# Side-chain changes in a nanobody designed against a family 2 glycosyltransferase

The target is a glycosyltransferase family 2 protein from an uncultured Oscillibacter sp., possibly one domain of it: MISVIMLTYNRERLVSRAIESILNQTYRDFEFLIVDNGSTDKSGKIADTYAKQDARIRVIHRERGNIGAGRNTGLDAARGAYITFLDDDDWVEPDFLAFLWKMLEGSGADISICGTLGTIL

The starting binder is a nanobody (VHH) of 117 residues: DVQLVESGGGVVQPGGSLRLSCVASGYTSSINSYGWYRQAPGKEREKVAHIFSLGSTAYADSAKGRFTISRDESKNTVYLQMNSLRPEDTAAYYCRAVAPLRGASYWGQGTLVTVSS

Here is the predicted structure of the unmutated complex.
């Protein structure tokens, strides 16, 4: 199982695209942790709406903090064998998690940072 | 078990418009989303646009403001409206259907778009 962690803050115009790109994945064995970092716009409500439609989505609302604190909230809640992050203003190809799973099985790594980060490669 | 047929390609002058269509058949109830991709000669296939099941859309930077993806669920059809076409848009255009519950995606055979004066 892969844990996908997305920190969101005041991204109401783009967060739906990010969320739907994860729901569109051909690799099905994932959880999606959305950490709402104290949004003042509709970002948190949008995330909650998606969580009602798909049980793999978990939304955690927290007071605004730095990016590291928000990501640690997601990491503490994560239950997957592998972890990846997604920015709330990005989106991923339908085979993104399938490719990541294949790469991680070959490497033996426990943590991967993908999407716009690309640092695991 | 899902088949995709693209149409609407052709030869057009710079600044012109084309509308591509992709008709899905077979087990279409499994399809969650559609995308358009393109491949120019000697280049890798690249994404152009994507439409998700709940209506969100995504575009490549090269397509933003010029191309619009849409779908007609009653006809199992996805469209790409291409406006303000440039020679750099010359490519084979491919439709992709994504069926996440089946762990699969499907490709059409493509339709050729040529933008030249």
């Amino acid at each position: 199982m892969i844990s996908v962690i997305m920190l969101t803050y005041n991204r109401e115009r783009l967060v739906s695209r990010a969320i739907e790109s994860i729901l569109n994945q051909t690799y099905r064995d994932f959880e999606f942790l959305i950490v709402d970092n104290g949004s003042t716009d509709k970002s948190g409500k949008i995330a909650d709406t998606y969580a009602k439609q798909d049980a793999r989505i978990r939304v955690i609302h927290r007071e605004r903090g730095n990016i590291g604190a928000g990501r640690n909230t997601g990491l503490d809640a994560a239950r997957g064998a592998y972890i990846t992050f997604l920015d709330d203003d990005d989106w991923v190809e339908p085979d993104f998690l399938a490719f990541l799973w294949k790469m991680l099985e070959g490497s033996g790594a426990d943590i991967s940072i993908c999407g716009t980060l690309g640092t695991i490669l | 078990d899902v088949q995709l047929v693209e149409s609407g390609g052709g030869v057009v002058q710079p600044g012109g418009s084309l509308r591509l269509s992709c008709v899905a058949s077979g087990y279409t109830s499994s399809i969650n989303s559609y995308g358009w991709y393109r491949q120019a000669p000697g280049k890798e296939r690249e994404k152009v646009a994507h439409i998700f099941s709940l209506g969100s859309t995504a575009y490549a930077d090269s397509a933003k403001g010029r191309f619009t993806i849409s779908r007609d669920e009653s006809k199992n059809t996805v469209y790409l409206q291409m406006n303000s076409l440039r020679p750099e848009d010359t490519a084979a255009y491919y439709c992709r259907a994504v069926a996440p519950l089946r762990g699969a995606s499907y490709w059409g055979q493509g339709t050729l778009v040529t933008v030249s004066s």

The site includes the target's helical residues Ser16, Arg17, Glu20, Ser21, Asn24 and Tyr50, together with loop residues around Thr26 and Arg28 and from Asp90 to Asp95. Numbering is sequential along each chain and follows no antibody scheme. All structures and binding outcomes here are computed predictions, and none comes from an experiment. Each trial is compared with the working design, the best one up to that point.

Trial 1. Ser53Tyr changes CDR2 of the starting nanobody, which has no reliable placement on the target and hence no defined contacts. Predicted affinity is higher, and the variant becomes the working design. Tyr53 only grazes target Glu20, which hardly explains the gain, although the larger side chain may help settle the loop.

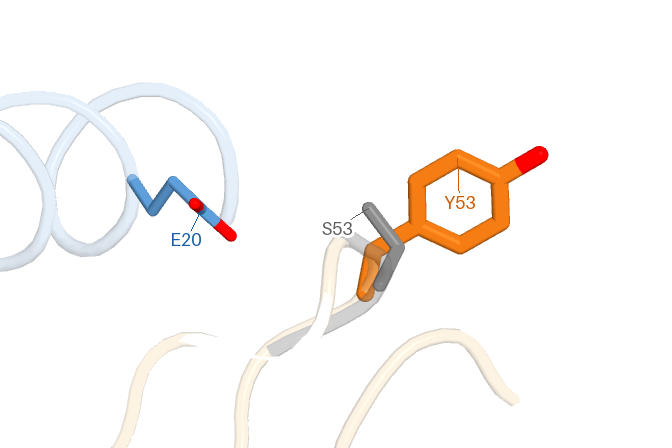
Ser53Tyr beside target Glu20, with the old side chain in gray, the new one in orange and target residues in blue. Here and below, any dashes link polar atoms that lie close in one sampled model; only those that persist from model to model count as bonds in the text.

Trial 2. Ala58Lys replaces a small CDR2 residue that rests against target Arg17 and Trp91. The variant is expected to be a much weaker binder and is dropped. It has no dependable binding mode, probably because a long side chain does not fit where a methyl group sat. Repulsion from Arg17 may add to this.

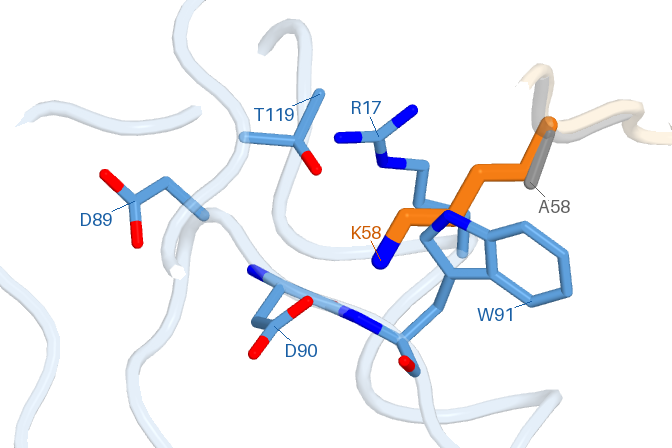
Ala58Lys laid onto the earlier pose, with target Arg17, Asp89, Asp90 and Trp91.

Trial 3. Ser56Thr adds a methyl group to a CDR2 residue that lies against target Arg17 and hydrogen-bonds to Glu20. The change is predicted to be highly advantageous and is carried forward. Thr56 keeps both interactions and also reaches target Ser16, suggesting that the methyl improves packing while the hydroxyl still serves Glu20. The gain comes although binder Lys47 leaves target Glu93, and binder Leu54 loses its backbone hydrogen bond to Glu20 and its contact with Tyr50.

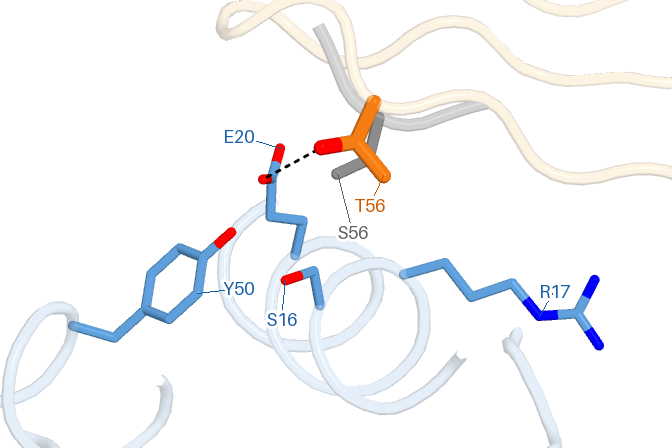
Ser56Thr with target Ser16, Arg17, Glu20 and Tyr50.

Trial 4. Ser105Asp puts a negative charge on a CDR3 residue with no lasting target contact. Predicted affinity is much lower, and Ser105 stays. The variant cannot be placed reliably. Direct contacts do not explain this, though an effect on the shape of CDR3 is possible.

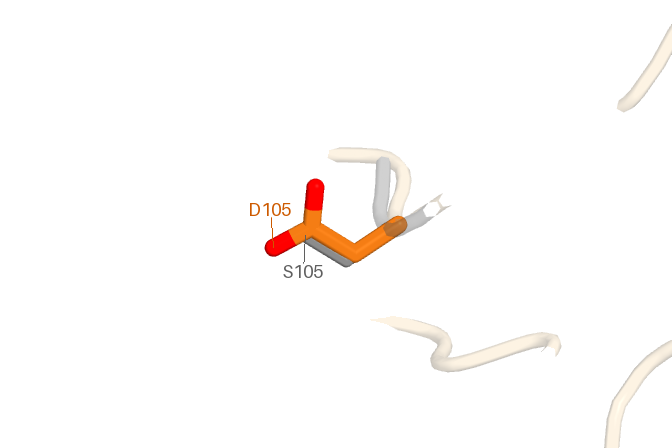
Ser105Asp, with no target residue near enough to be drawn.

Trial 5. Leu101Arg alters a CDR3 residue that only brushes target Arg28. This variant is expected to be a weaker binder and is set aside. Arg101 brings its positive charge close to that of Arg28. The likely repulsion seems to outweigh gains in the framework, where binder Tyr37 hydrogen-bonds to target Glu93 and Lys47 returns to lie against it.

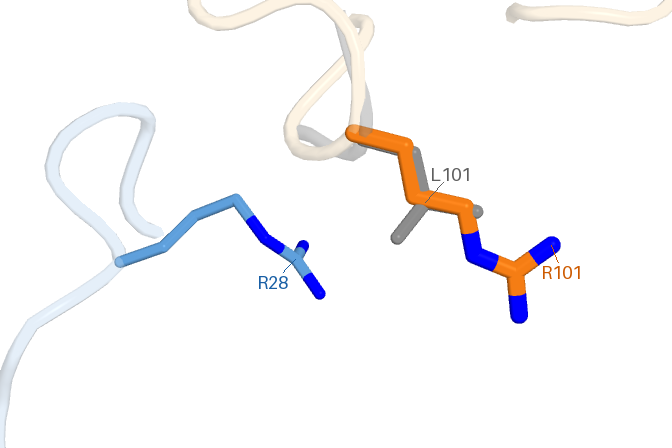
Leu101Arg with target Arg28.

Trial 6. Phe52Lys and Pro100Leu are made together. In CDR2, Phe52 lies across target Arg17, Glu20, Ser21 and Asn24, while Pro100 in CDR3 also meets Asn24. The pair is predicted to be severely damaging and is discarded. No clear binding mode remains. Losing either the broad aromatic face or the proline's restraint on the loop could be responsible.

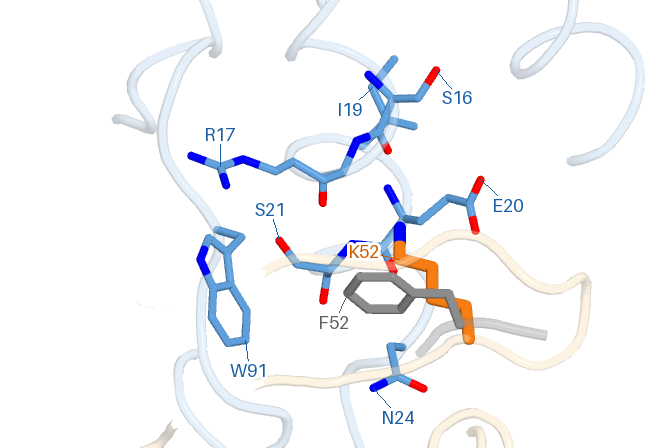
Phe52Lys laid onto the earlier pose, with target Arg17, Glu20, Ser21 and Asn24.

Trial 7. Ala58Ile places a branched hydrophobic residue where the binder's alanine meets target Arg17 and Trp91. Predicted affinity is far lower, so Ala58 is retained. The complex is again poorly defined. Since both uncharged isoleucine and charged lysine have this effect, lack of room is the simplest explanation.

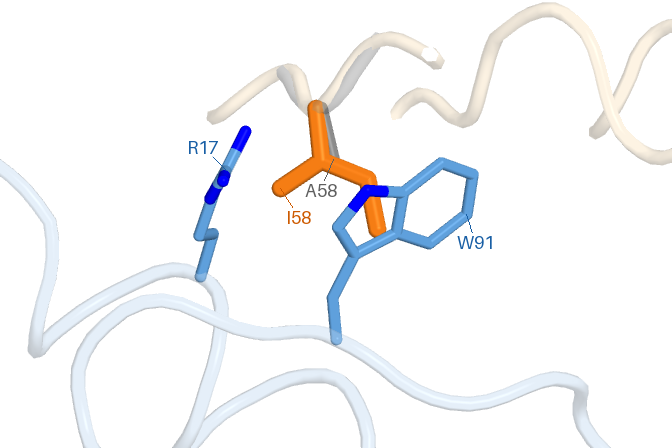
Ala58Ile laid onto the earlier pose, with target Arg17 and Trp91.

Trial 8. Asn32Asp, at a CDR1 position with no persistent target contact, is combined with Leu101Arg, at the CDR3 position that skims target Arg28. The variant is expected to be a stronger binder, and both changes enter the working design. Asp32 makes no stable contact either, and Arg101 now only grazes Arg28. Binder Tyr37 and Lys47 engage target Glu93, but they also did so in trial 5. The sequences in the two trials differ only by Asn32Asp, which therefore helps when Arg101 is present, perhaps by offsetting its charge or shifting the loops.

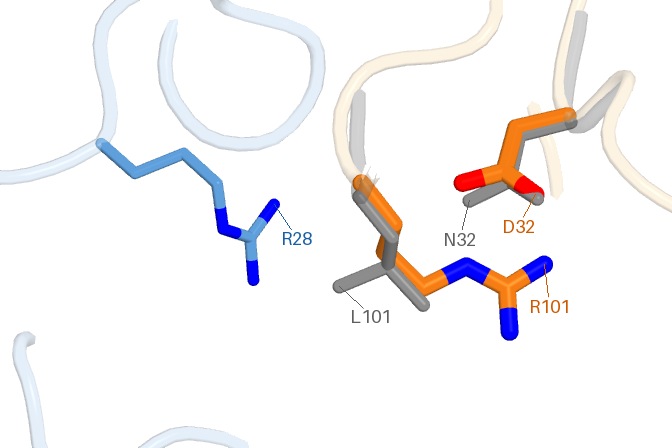
Leu101Arg and Asn32Asp, with target Arg28.

Trial 9. Leu54His changes a CDR2 residue that leans on target Glu20. It is predicted to be very damaging and is not kept. The nanobody's placement becomes uncertain. Leucine's shape and nonpolar surface may suit the aliphatic part of Glu20 better than a flat, polar ring does.

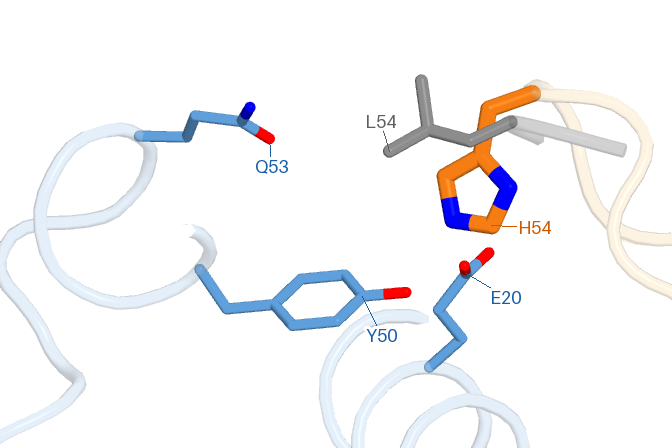
Leu54His laid onto the earlier pose, with target Glu20, Tyr50 and Gln53.

Trial 10. Phe52Arg replaces the binder's ring over target Arg17, Glu20, Ser21 and Asn24, and Val98Leu enlarges a CDR3 residue touching target Pro94. Predicted affinity is much lower, and neither change is adopted. No trustworthy complex emerges. Loss of the ring is a plausible cause, as in trial 6, but crowding at Pro94 cannot be excluded.

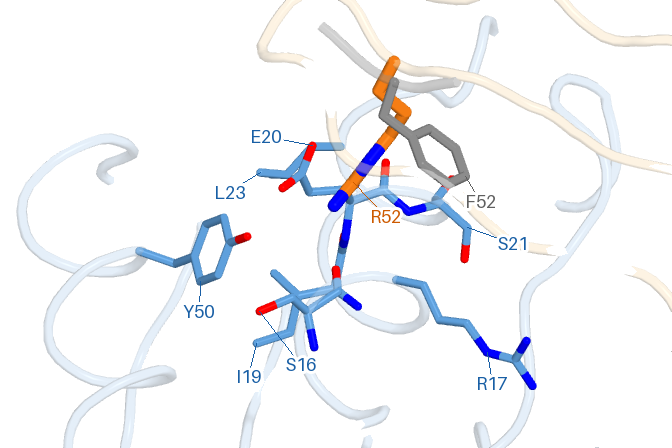
Phe52Arg laid onto the earlier pose, with target Ser16, Arg17, Glu20 and Ser21.

Trial 11. Thr56Arg is paired with Gly103Gln. Binder Thr56 touches target Ser16 and Arg17 and hydrogen-bonds to Glu20, while Gly103 in CDR3 has marginal contact with target Thr26. A far weaker binder is expected, and the working design stands. The variant has no settled orientation. Arginine removes a well-placed hydroxyl and adds bulk and positive charge beside Arg17, though the glutamine may share the blame.

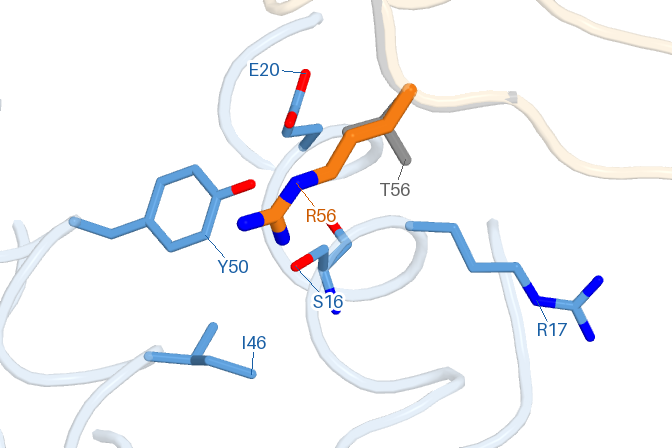
Thr56Arg laid onto the earlier pose, with target Ser16, Arg17, Glu20 and Tyr50.

Trial 12. Arg96Ala truncates a CDR3 residue that forms salt bridges with target Glu93 and Asp95 and lies against Pro94. The change is predicted to be tolerated, with about the same affinity, and is not carried forward. Ala96 has no lasting target contact, and binder Tyr37 and Lys47 lose their hydrogen bond and packing, respectively, with Glu93. However, Lys47 gains a salt bridge with target Asp90, and the backbone of binder Tyr59 hydrogen-bonds to Trp91. This rearrangement along the acidic loop may compensate.

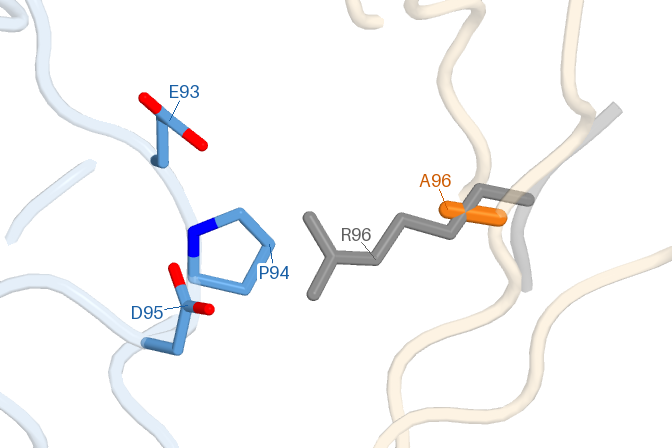
Arg96Ala with target Glu93, Pro94 and Asp95.

Trial 13. Phe52Val shrinks the binder side chain covering target Arg17, Glu20, Ser21 and Asn24. Predicted affinity is sharply lower, and Phe52 remains. The variant cannot be positioned with confidence. With no second change involved, this shows that position 52 itself matters, presumably because valine cannot span the same stretch of helix.

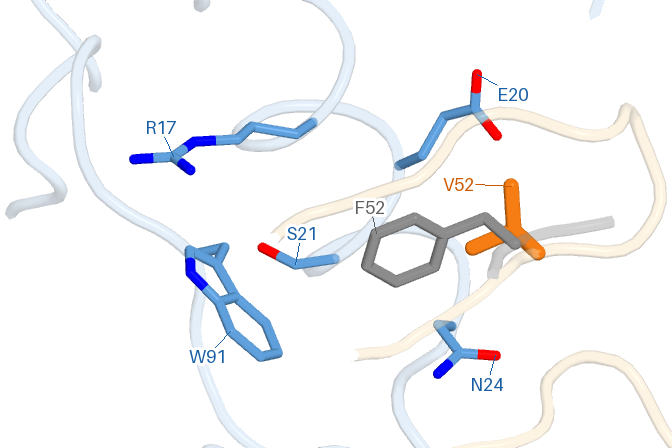
Phe52Val laid onto the earlier pose, with target Arg17, Glu20, Ser21 and Asn24.

Trial 14. Ser33Gly removes a CDR1 side chain at a position that hydrogen-bonds to target Asn24. The change is predicted to be highly damaging and is rejected. The binding mode is no longer well defined. Loss of that bond, extra backbone flexibility or both could account for it.

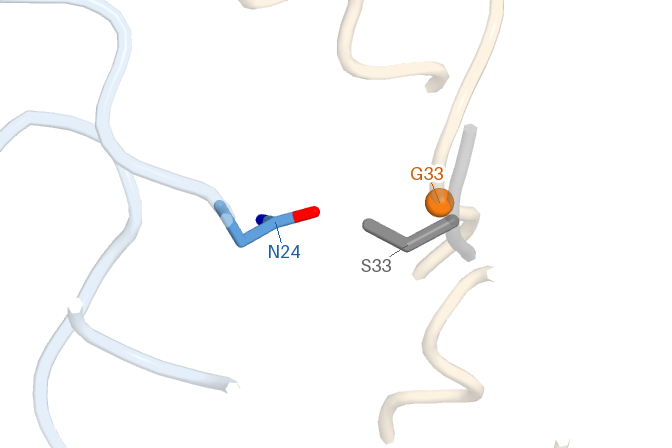
Ser33Gly with target Asn24.

Trial 15. Leu54Asn and Arg101Lys alter binder residues that, respectively, rest on target Glu20 and brush target Arg28. The variant is expected to be a much weaker binder and is dropped. It finds no reliable placement. Arg101Lys preserves the charge, so the loss of leucine seems the likelier cause given trial 9, but the two are not separated.

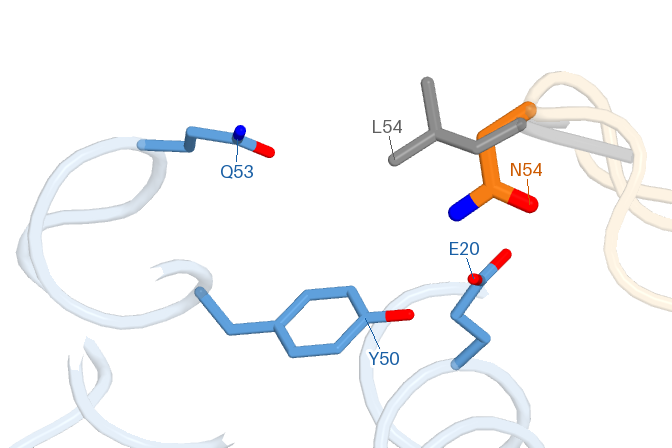
Leu54Asn laid onto the earlier pose, with target Glu20, Tyr50 and Gln53.

Trial 16. Gly103Ser adds a small polar side chain where CDR3 just reaches target Thr26. Predicted affinity is essentially unchanged, and the working design keeps its glycine. Ser103 hydrogen-bonds to the backbone of Thr26. At the rim of the interface, such a bond may be worth little more than the bonds to water that it replaces.

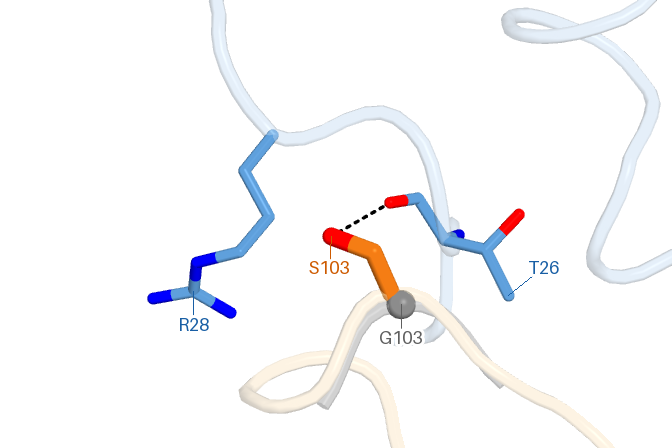
Gly103Ser with target Thr26 and Arg28.

Trial 17. Leu54Ile and Tyr59Pro both fall in CDR2, where Leu54 contacts target Glu20 and Tyr59 lightly touches target Arg17 and Trp91. Together they are predicted to be severely damaging, and both are discarded. The complex is left unresolved. Proline may distort the backbone next to Ala58, or isoleucine's different branching may fit poorly against Glu20.

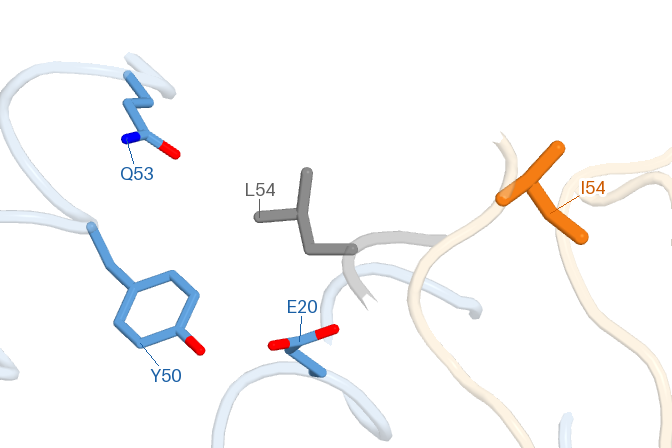
Leu54Ile laid onto the earlier pose, with target Glu20, Tyr50 and Gln53.

Trial 18. Phe52Leu substitutes a large aliphatic side chain for the binder's ring on target Arg17, Glu20, Ser21 and Asn24. A much weaker binder is expected, so the change is not kept. This variant also lacks a dependable orientation. Hydrophobicity alone appears insufficient here, and the breadth and flatness of the ring probably matter.

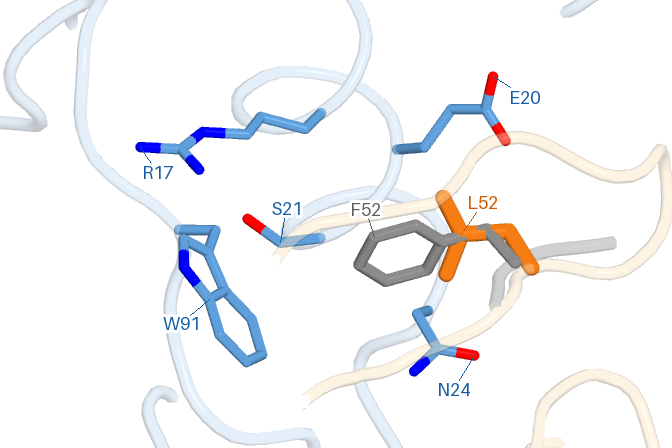
Phe52Leu laid onto the earlier pose, with target Arg17, Glu20, Ser21 and Asn24.

The best design overall is that of trial 8, carrying Asn32Asp, Ser53Tyr, Ser56Thr and Leu101Arg. Its predicted affinity is much higher than that of the start, although the interface is modelled with only moderate confidence.

Its sequence is: DVQLVESGGGVVQPGGSLRLSCVASGYTSSIDSYGWYRQAPGKEREKVAHIFYLGTTAYADSAKGRFTISRDESKNTVYLQMNSLRPEDTAAYYCRAVAPRRGASYWGQGTLVTVSS

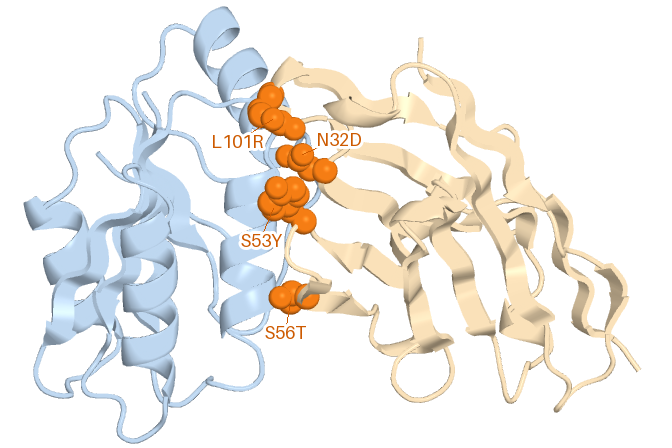
The final complex, with the target in pale blue, the binder in pale orange and the side chains that differ from the start as orange spheres.

The predictions favor a binder whose CDR2 fits closely against the target helix from Ser16 to Asn24. They call for an aromatic ring at binder position 52, threonine at 56 to pack and hydrogen-bond to Glu20, leucine at 54 against that same glutamate, and a small residue at 58 beside Arg17 and Trp91. Tyrosine is preferred to serine at 53. Target Asn24 takes hydrogen bonds from binder Ser33 and His50, with Pro100 alongside.

The target loop from Trp91 to Asp95 is met by binder Tyr37, Lys47, His50, Arg96 and Val98. Hydrogen-bond donors and positive charges suit its acidic residues, but the Arg96 salt bridges appear replaceable, and an extra hydrogen bond from position 103 brings no predicted gain. The predictions argue against bulk at 58, aliphatic or basic residues at 52, histidine at 54, glycine at 33 and aspartate at 105. Arginine at 101, near target Arg28, is favored only together with Asp32.